User: An arginine on one helix of this target, an ANTAR domain-containing protein from Mycobacteriaceae, meets the CDR3 loop of a nanobody. These are the sequences, with the nanobody numbered sequentially and not by an antibody scheme.

Target: MTQVDRRADPDSRRVIDLAIGILMGLRGCSEGEAFDDLVDAVHETGIGPAGLAAALTHVVGGKGERVAHQSEVIRVWGHLLTTRSGLRDRDHLN

Starting nanobody: QVQLQESGGGLVQAGGSLRLSCTASGRTGIILAVGWFRQAPGKEREFVATVSWYDPDTDYADSVKGRFTISRDNAKNTVYLQMNSLKPEDTAVYYCAAEVLTPRSPPGEYTYWGQGTQVTVSS

Predicted starting complex, target first:
Amino acid sequence: MTQVDRRADPDSRRVIDLAIGILMGLRGCSEGEAFDDLVDAVHETGIGPAGLAAALTHVVGGKGERVAHQSEVIRVWGHLLTTRSGLRDRDHLN
Amino acid sequence: QVQLQESGGGLVQAGGSLRLSCTASGRTGIILAVGWFRQAPGKEREFVATVSWYDPDTDYADSVKGRFTISRDNAKNTVYLQMNSLKPEDTAVYYCAAEVLTPRSPPGEYTYWGQGTQVTVSS
């Protein structure tokens, strides 16, 4: 096994891990099931895991700004976002 | 659960060109990057080039910059290495390798390897 002298992007792995945590909460599932959900989304959309993870994190964060891949995230996970993410956003309004 | 098959190696005279192909098959997982590595007899395997699967990022060893170009065709699950201006020092077995995302994968680790294709550059 050869480790290439190419610096990993720690922000990419961090945002993937955040997205896995978000999916665990939205779906009420294990870390492994959330990881598989992300894998399925990558295969369905053709968008890389860091890009989807960043988009999901921004959409759930609720700032309303447009981000890359937002429409794909809504298409794949929108059914979860309208039921559970809305509750999270509403807590901050109260 | 990624299988990699190289092709396109052969014998070429110095100054010539070859194009290597690496086709990924099998299921599963997320390929993050595909790289080319090479090993000459009696030497350690060395990095040649890499391309990210979902981003346009590429990187090259200094010894091949300007002569080699890596590219990908995601629809065919194939990565190419165009090797121009070949030198006898480029003689080696060329391996493709894939970095695959897993829950525990360390960044930058290439865990799936092809069987290699011989490139021989005669002077």
């Amino acid at each position: 096994m050869t480790q290439v002298d190419r610096r990993a992007d720690p922000d990419s792995r961090r945002v993937i891990d955040l997205a896995i945590g978000i999916l665990m909460g939205l779906r009420g599932c294990s870390e492994g099931e959330a990881f598989d959900d992300l894998v399925d989304a990558v295969h369905e959309t053709g968008i890389g895991p860091a890009g989807l993870a960043a988009a999901l994190t921004h959409v759930v964060g609720g700032k309303g700004e447009r981000v890359a891949h937002q429409s794909e995230v809504i298409r794949v996970w929108g059914h979860l976002l309208t039921t559970r993410s809305g509750l999270r956003d509403r807590d901050h309004l109260n | 659960q990624v299988q990699l098959q190289e092709s396109g190696g052969g014998l070429v005279q110095a100054g010539g060109s070859l194009r290597l192909s690496c086709t990924a098959s099998g299921r599963t997982g997320i390929i993050l990057a595909v790289g080319w590595f090479r090993q000459a007899p009696g030497k350690e395997r060395e990095f040649v080039a890499t391309v990210s699967w979902y981003d346009p990022d590429t990187d090259y060893a200094d010894s091949v910059k300007g002569r080699f170009t890596i590219s990908r065709d995601n629809a065919k699950n194939t990565v190419y290495l165009q090797m121009n201006s070949l030198k006898p020092e480029d003689t080696a077995v060329y391996y493709c390798a894939a970095e695959v995302l897993t829950p525990r994968s360390p960044p930058g680790e290439y865990t799936y390897w092809g069987q290699g294709t011989q490139v021989t550059v005669s002077s």

How far can the outcomes of mutating it be trusted?

Expert: Every structure and binding effect here is a computer prediction, not a measurement. Each step mutates the working design, meaning the best so far, and is compared with it.

User: Is the Leu32Tyr + Pro103Glu variant predicted to bind more tightly than the starting nanobody?

Expert: No, predicted binding is far weaker. Originally, Leu32 in CDR1 grazes the target's Pro49, while Pro103 in CDR3 lies against its Phe35 and hydrogen-bonds through the backbone to its Arg13. The variant has no reliable pose, so neither mutation can be singled out.

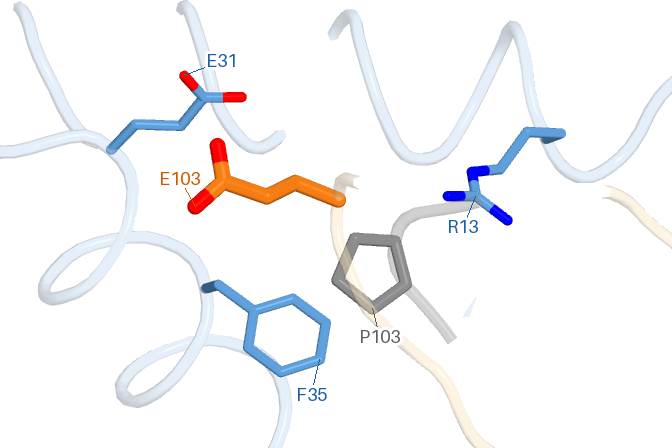
Pro103Glu near the target's Arg13, Glu31 and Phe35, with the old side chain gray, the new one orange and target residues blue. Each close-up shows one of several predicted models, with close polar atoms joined by dashes; a bond that most other predictions lack is treated as absent in the text.

User: If the binder carried Gly29Lys + Tyr110Val, would its binding get stronger?

Expert: No, it would be expected to weaken sharply. The backbone of Gly29 in CDR1 hydrogen-bonds to the target's His43, and Tyr110 in CDR3 rests on its Val4. With both replaced, the binder cannot be placed with confidence.

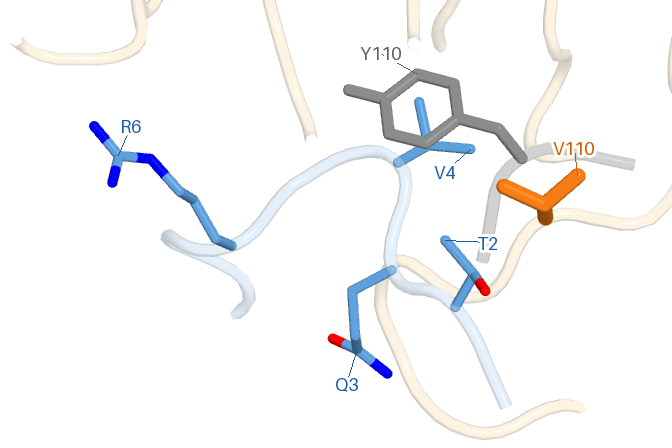
Tyr110Val with the target's Thr2, Gln3, Val4 and Arg6.

User: What does Gly29Gln alone do to the interaction?

Expert: It greatly loosens the predicted interaction, again leaving no trustworthy pose. Glycine allows backbone shapes and close approaches that other residues resist, and its bond to the target's His43 may depend on that.

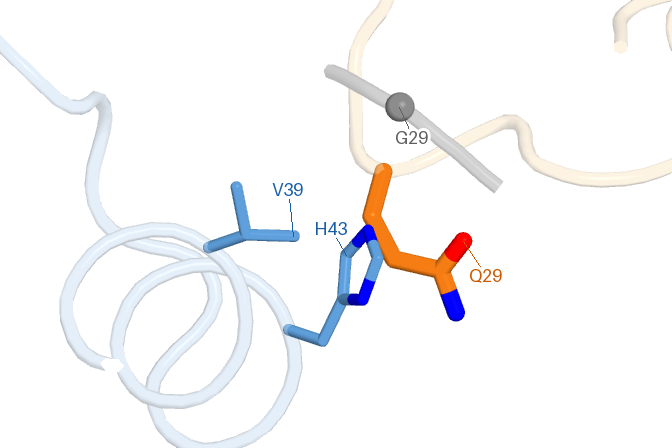
Gly29Gln, laid onto the earlier design's pose, with the target's Val39 and His43.

User: Does Pro103Trp leave binding unchanged?

Expert: Yes, about unchanged in the prediction. Tryptophan keeps the target's Phe35 and reaches Glu31, but the backbone bonds from binder positions 102 and 103 to Arg13 disappear. So do the Gly29 bond to His43 and the contact of the binder's Thr50 with Arg6. The added surface may only offset those losses.

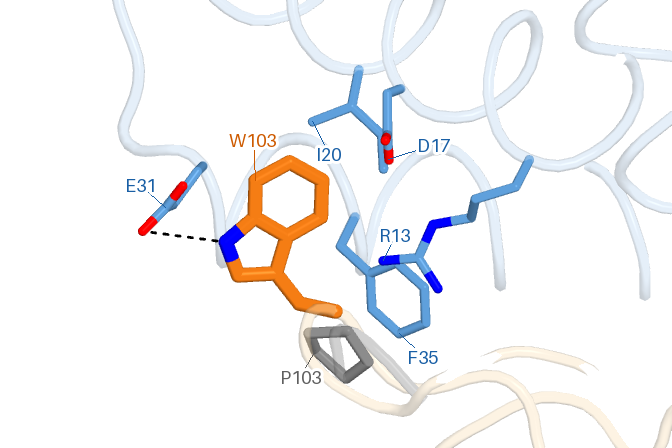
Pro103Trp among the target's Arg13, Asp17, Ile20, Glu31 and Phe35.

User: Does the Pro103Leu variant bind more tightly than the working design?

Expert: Yes, it is predicted to, and it becomes the working design. Leucine also contacts the target's Glu31 and Phe35, but preserves the backbone bond to Arg13. Although the binder's Thr50 leaves Arg6 and its Ser105 loses a hydrogen bond to Arg13, a medium-sized hydrophobic side chain seems to fill this space without displacing the backbone.

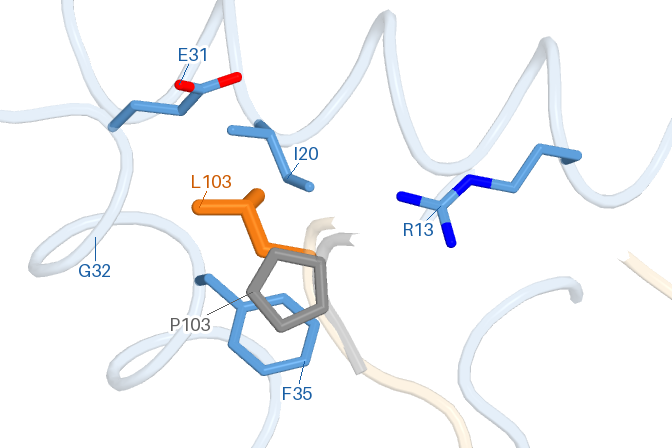
Pro103Leu among the target's Arg13, Ile20, Glu31, Gly32 and Phe35.

User: Would Tyr54Leu strengthen binding?

Expert: No, modelled binding would fall a long way. Tyr54 in CDR2 covers the target's Val42 and the loop from Gly46 to Pro49. Leucine only skims them, and the Gly29 bond to His43 goes too. Glycines leave the target backbone exposed, which probably suits a flat ring better than a branched chain.

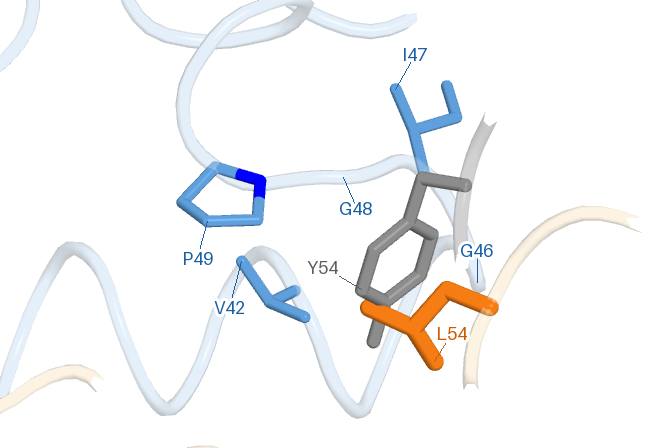
Tyr54Leu beside the target's Val42 and Gly46 to Pro49.

User: What does Arg27Phe + Trp53Ile do to the interaction?

Expert: It tightens the predicted interaction, and both mutations join Leu103 in the working design. Neither position 27 in CDR1 nor 53 in CDR2 touches the target steadily, before or after, so contacts do not explain the gain. Either mutation, or both, could be responsible.

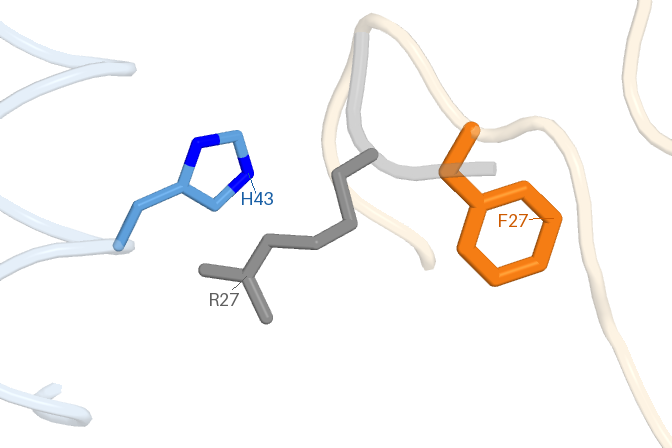
Arg27Phe with the target's His43.

User: Does Ile30Asn leave binding as it is?

Expert: No, computed binding goes down. Ile30 in CDR1 nestles against the target's Val39, Val42 and Pro49, whereas polar asparagine merely brushes Val39, apparently a poor match for this hydrophobic patch. The pose shifts, bringing the binder's Phe37 to Gln3 and its Asp57 and Asp59 to Arg7, without making up the loss.

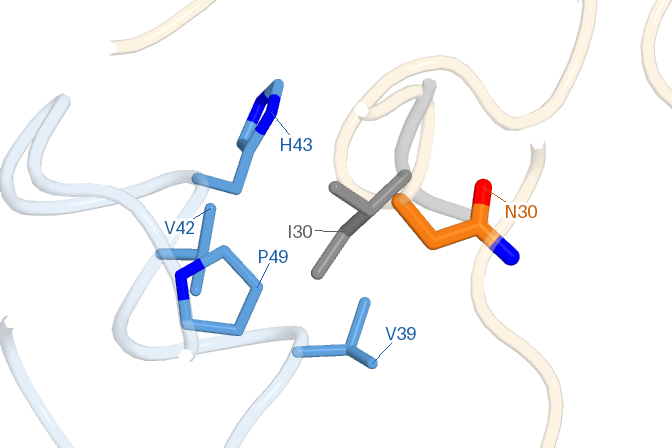
Ile30Asn facing the target's Val39, Val42, His43 and Pro49.

User: Does the Thr28Ser + Tyr54Asn variant bind more tightly?

Expert: No, it is predicted to bind much more weakly. Position 28 in CDR1 gives up faint contact with the target's Val39 and His43, and Asn54 retains only Gly48 from the surface tyrosine covers. Losing the ring is the likelier cause, though this pair cannot prove it.

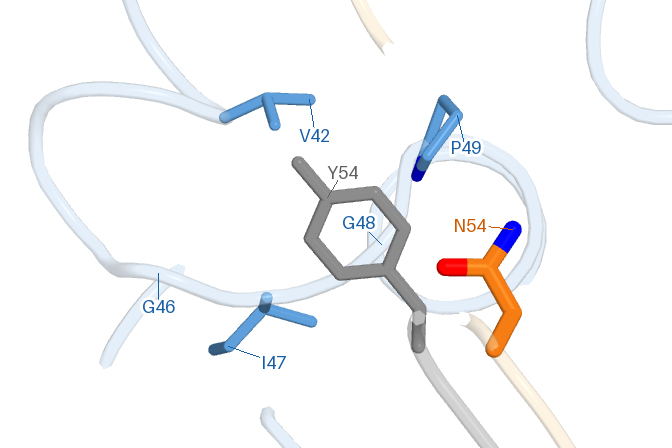
Tyr54Asn beside the target's Val42 and Gly46 to Pro49.

User: With Ile30Val, would binding get stronger?

Expert: No, it would be expected to stay about the same, so Ile30 remains. Valine is a carbon shorter but still meets the target's Val39, Val42 and Pro49. Hydrophobic character seems to matter more here than exact length.

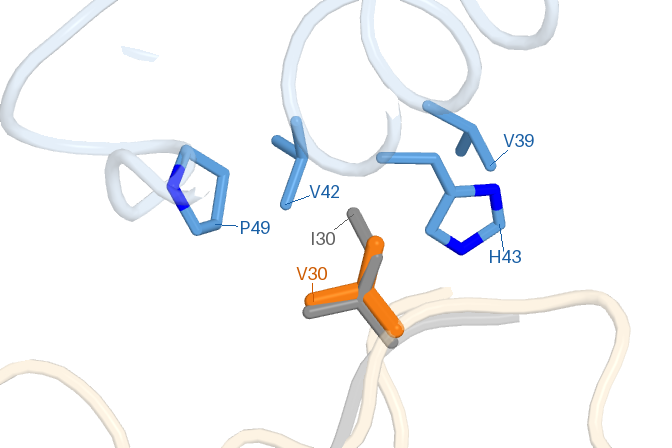
Ile30Val facing the target's Val39, Val42, His43 and Pro49.

User: What does Ile30Val + Tyr54Ser do?

Expert: It loosens the modelled interaction severely. Val30 holds its hydrophobic contacts, while little Ser54 hardly reaches the target's Gly48 and Pro49. Since Ile30Val alone is neutral, the loss points to Tyr54Ser.

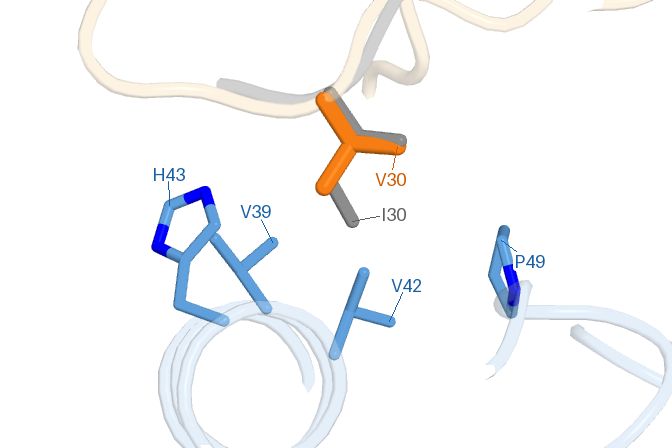
Ile30Val, from this pair, with the target's Val39, Val42, His43 and Pro49.

User: Does Tyr54Thr leave binding unchanged?

Expert: No, predicted binding drops. Threonine contacts the target's Gly48 but loses Val42 and the rest of the loop. Like serine, it offers a hydroxyl without a ring, which suggests that tyrosine's broad face is what counts.

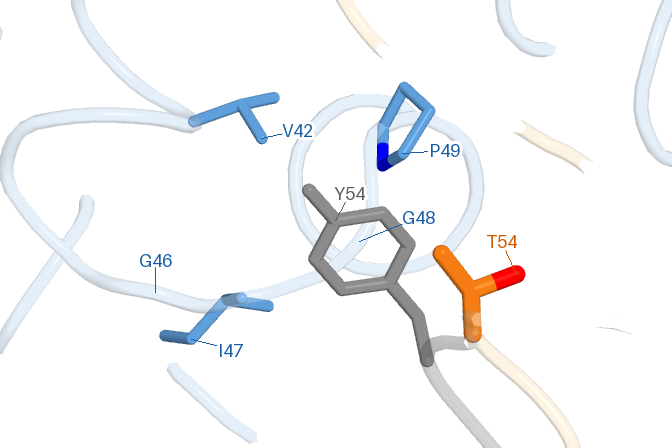
Tyr54Thr beside the target's Val42 and Gly46 to Pro49.

User: Is the Leu103Pro + Tyr110Lys variant a tighter binder than the working design?

Expert: No, its computed binding is weaker. The restored proline keeps the target's Phe35 but loses Glu31, and Lys110 lets go of Val4. The pose moves: the binder's Ala33 meets Asp5, and its Thr50 and Glu99 meet Val4, while the backbone bonds to Arg13 and His43 break. Undoing the helpful leucine probably contributes, but the lysine's share is unknown.

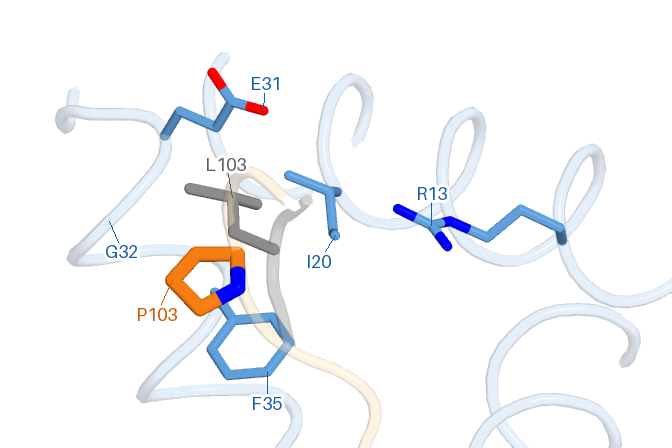
Leu103Pro among the target's Arg13, Ile20, Glu31, Gly32 and Phe35.

User: If the binder carried Ser105Met, would binding strengthen?

Expert: No, predicted binding would hardly move, and serine stays. At this CDR3 position both residues only graze the target's Arg13, so the longer side chain appears to find nothing more to hold.

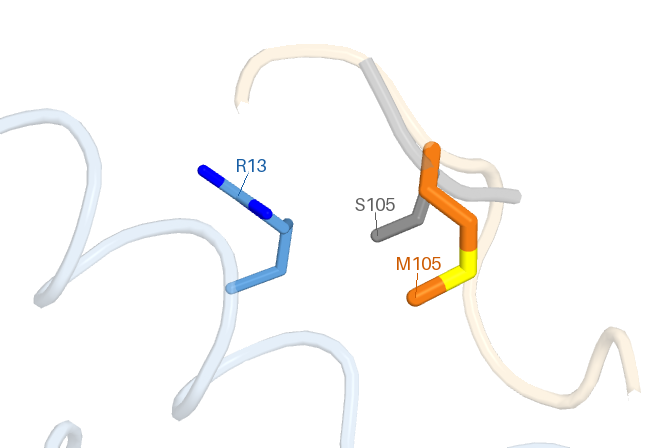
Ser105Met near the target's Arg13.

User: What does Pro106Ile do to the interaction?

Expert: It tightens the modelled interaction and enters the working design. Neither residue at this CDR3 position has steady target contact, but the binder's neighbouring Pro107 now leans on Arg13, and its framework Phe37 on Gln3. Removing a rigid proline may let the loop settle differently.

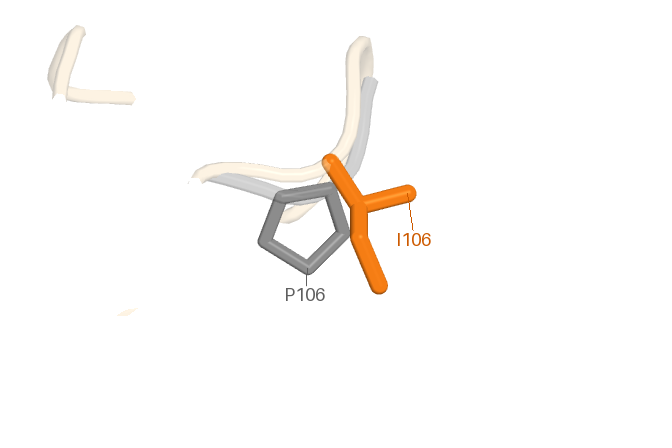
Pro106Ile, with no target residue close enough to be drawn.

User: Does Gly29Thr + Tyr54Leu leave binding unchanged?

Expert: No, predicted binding falls steeply. Thr29 trades the backbone bond to the target's His43 for a glancing touch, and Leu54 holds only Gly48. The binder's Ile30 also loses Pro49, and its Leu101 loses Ile16. Tyr54Leu is costly even alone, so the threonine's part is uncertain.

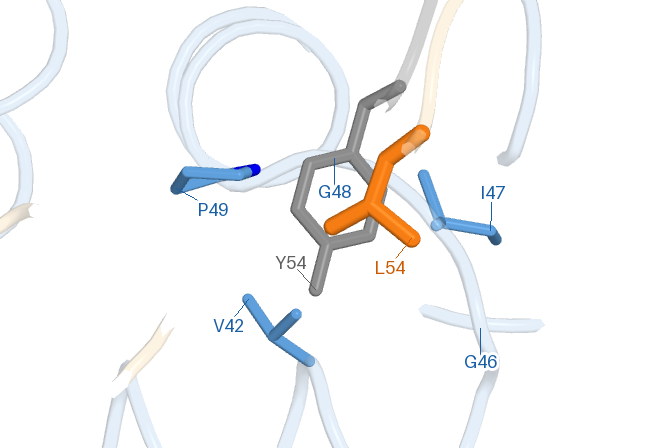
Tyr54Leu, from this pair, beside the target's Val42 and Gly46 to Pro49.

User: Which design is best overall?

Expert: The one carrying Arg27Phe + Trp53Ile + Pro103Leu + Pro106Ile. It is predicted to bind far better than the starting nanobody, with a confidently modelled interface.

Final nanobody: QVQLQESGGGLVQAGGSLRLSCTASGFTGIILAVGWFRQAPGKEREFVATVSIYDPDTDYADSVKGRFTISRDNAKNTVYLQMNSLKPEDTAVYYCAAEVLTLRSIPGEYTYWGQGTQVTVSS

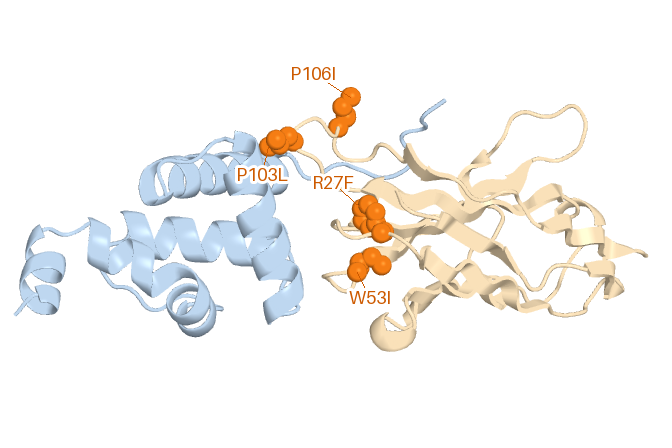
The whole final complex, with the target pale blue, the binder pale orange and side chains that differ from the start as orange spheres.

User: What does this target want from a binder?

Expert: The predictions favor glycine at binder position 29, bonding to the target's His43, and a hydrophobic isoleucine or valine at 30, against Val39, Val42 and Pro49. They favor tyrosine's broad ring at 54, over Val42 and the Gly46 to Pro49 loop. In CDR3 they favor leucine at 103, against Glu31 and Phe35, with the backbone of 102 and 103 bonded to Arg13.

The binder's Leu101 adds contact with the target's Ile16, Phe35 and Pro49, and its framework Phe37, Phe47 and Trp113 meet the target's N-terminal stretch, though none is mutated here. Ile106 and the Phe27 and Ile53 pair seem to help indirectly.

The predictions argue against adding a side chain at 29, a polar residue such as asparagine at 30, or a smaller, non-aromatic one at 54. Tryptophan at 103 and methionine at 105 bring no predicted gain. Replacing Leu32 or Tyr110 fares poorly, but is tried only alongside other mutations, so their own requirements remain open.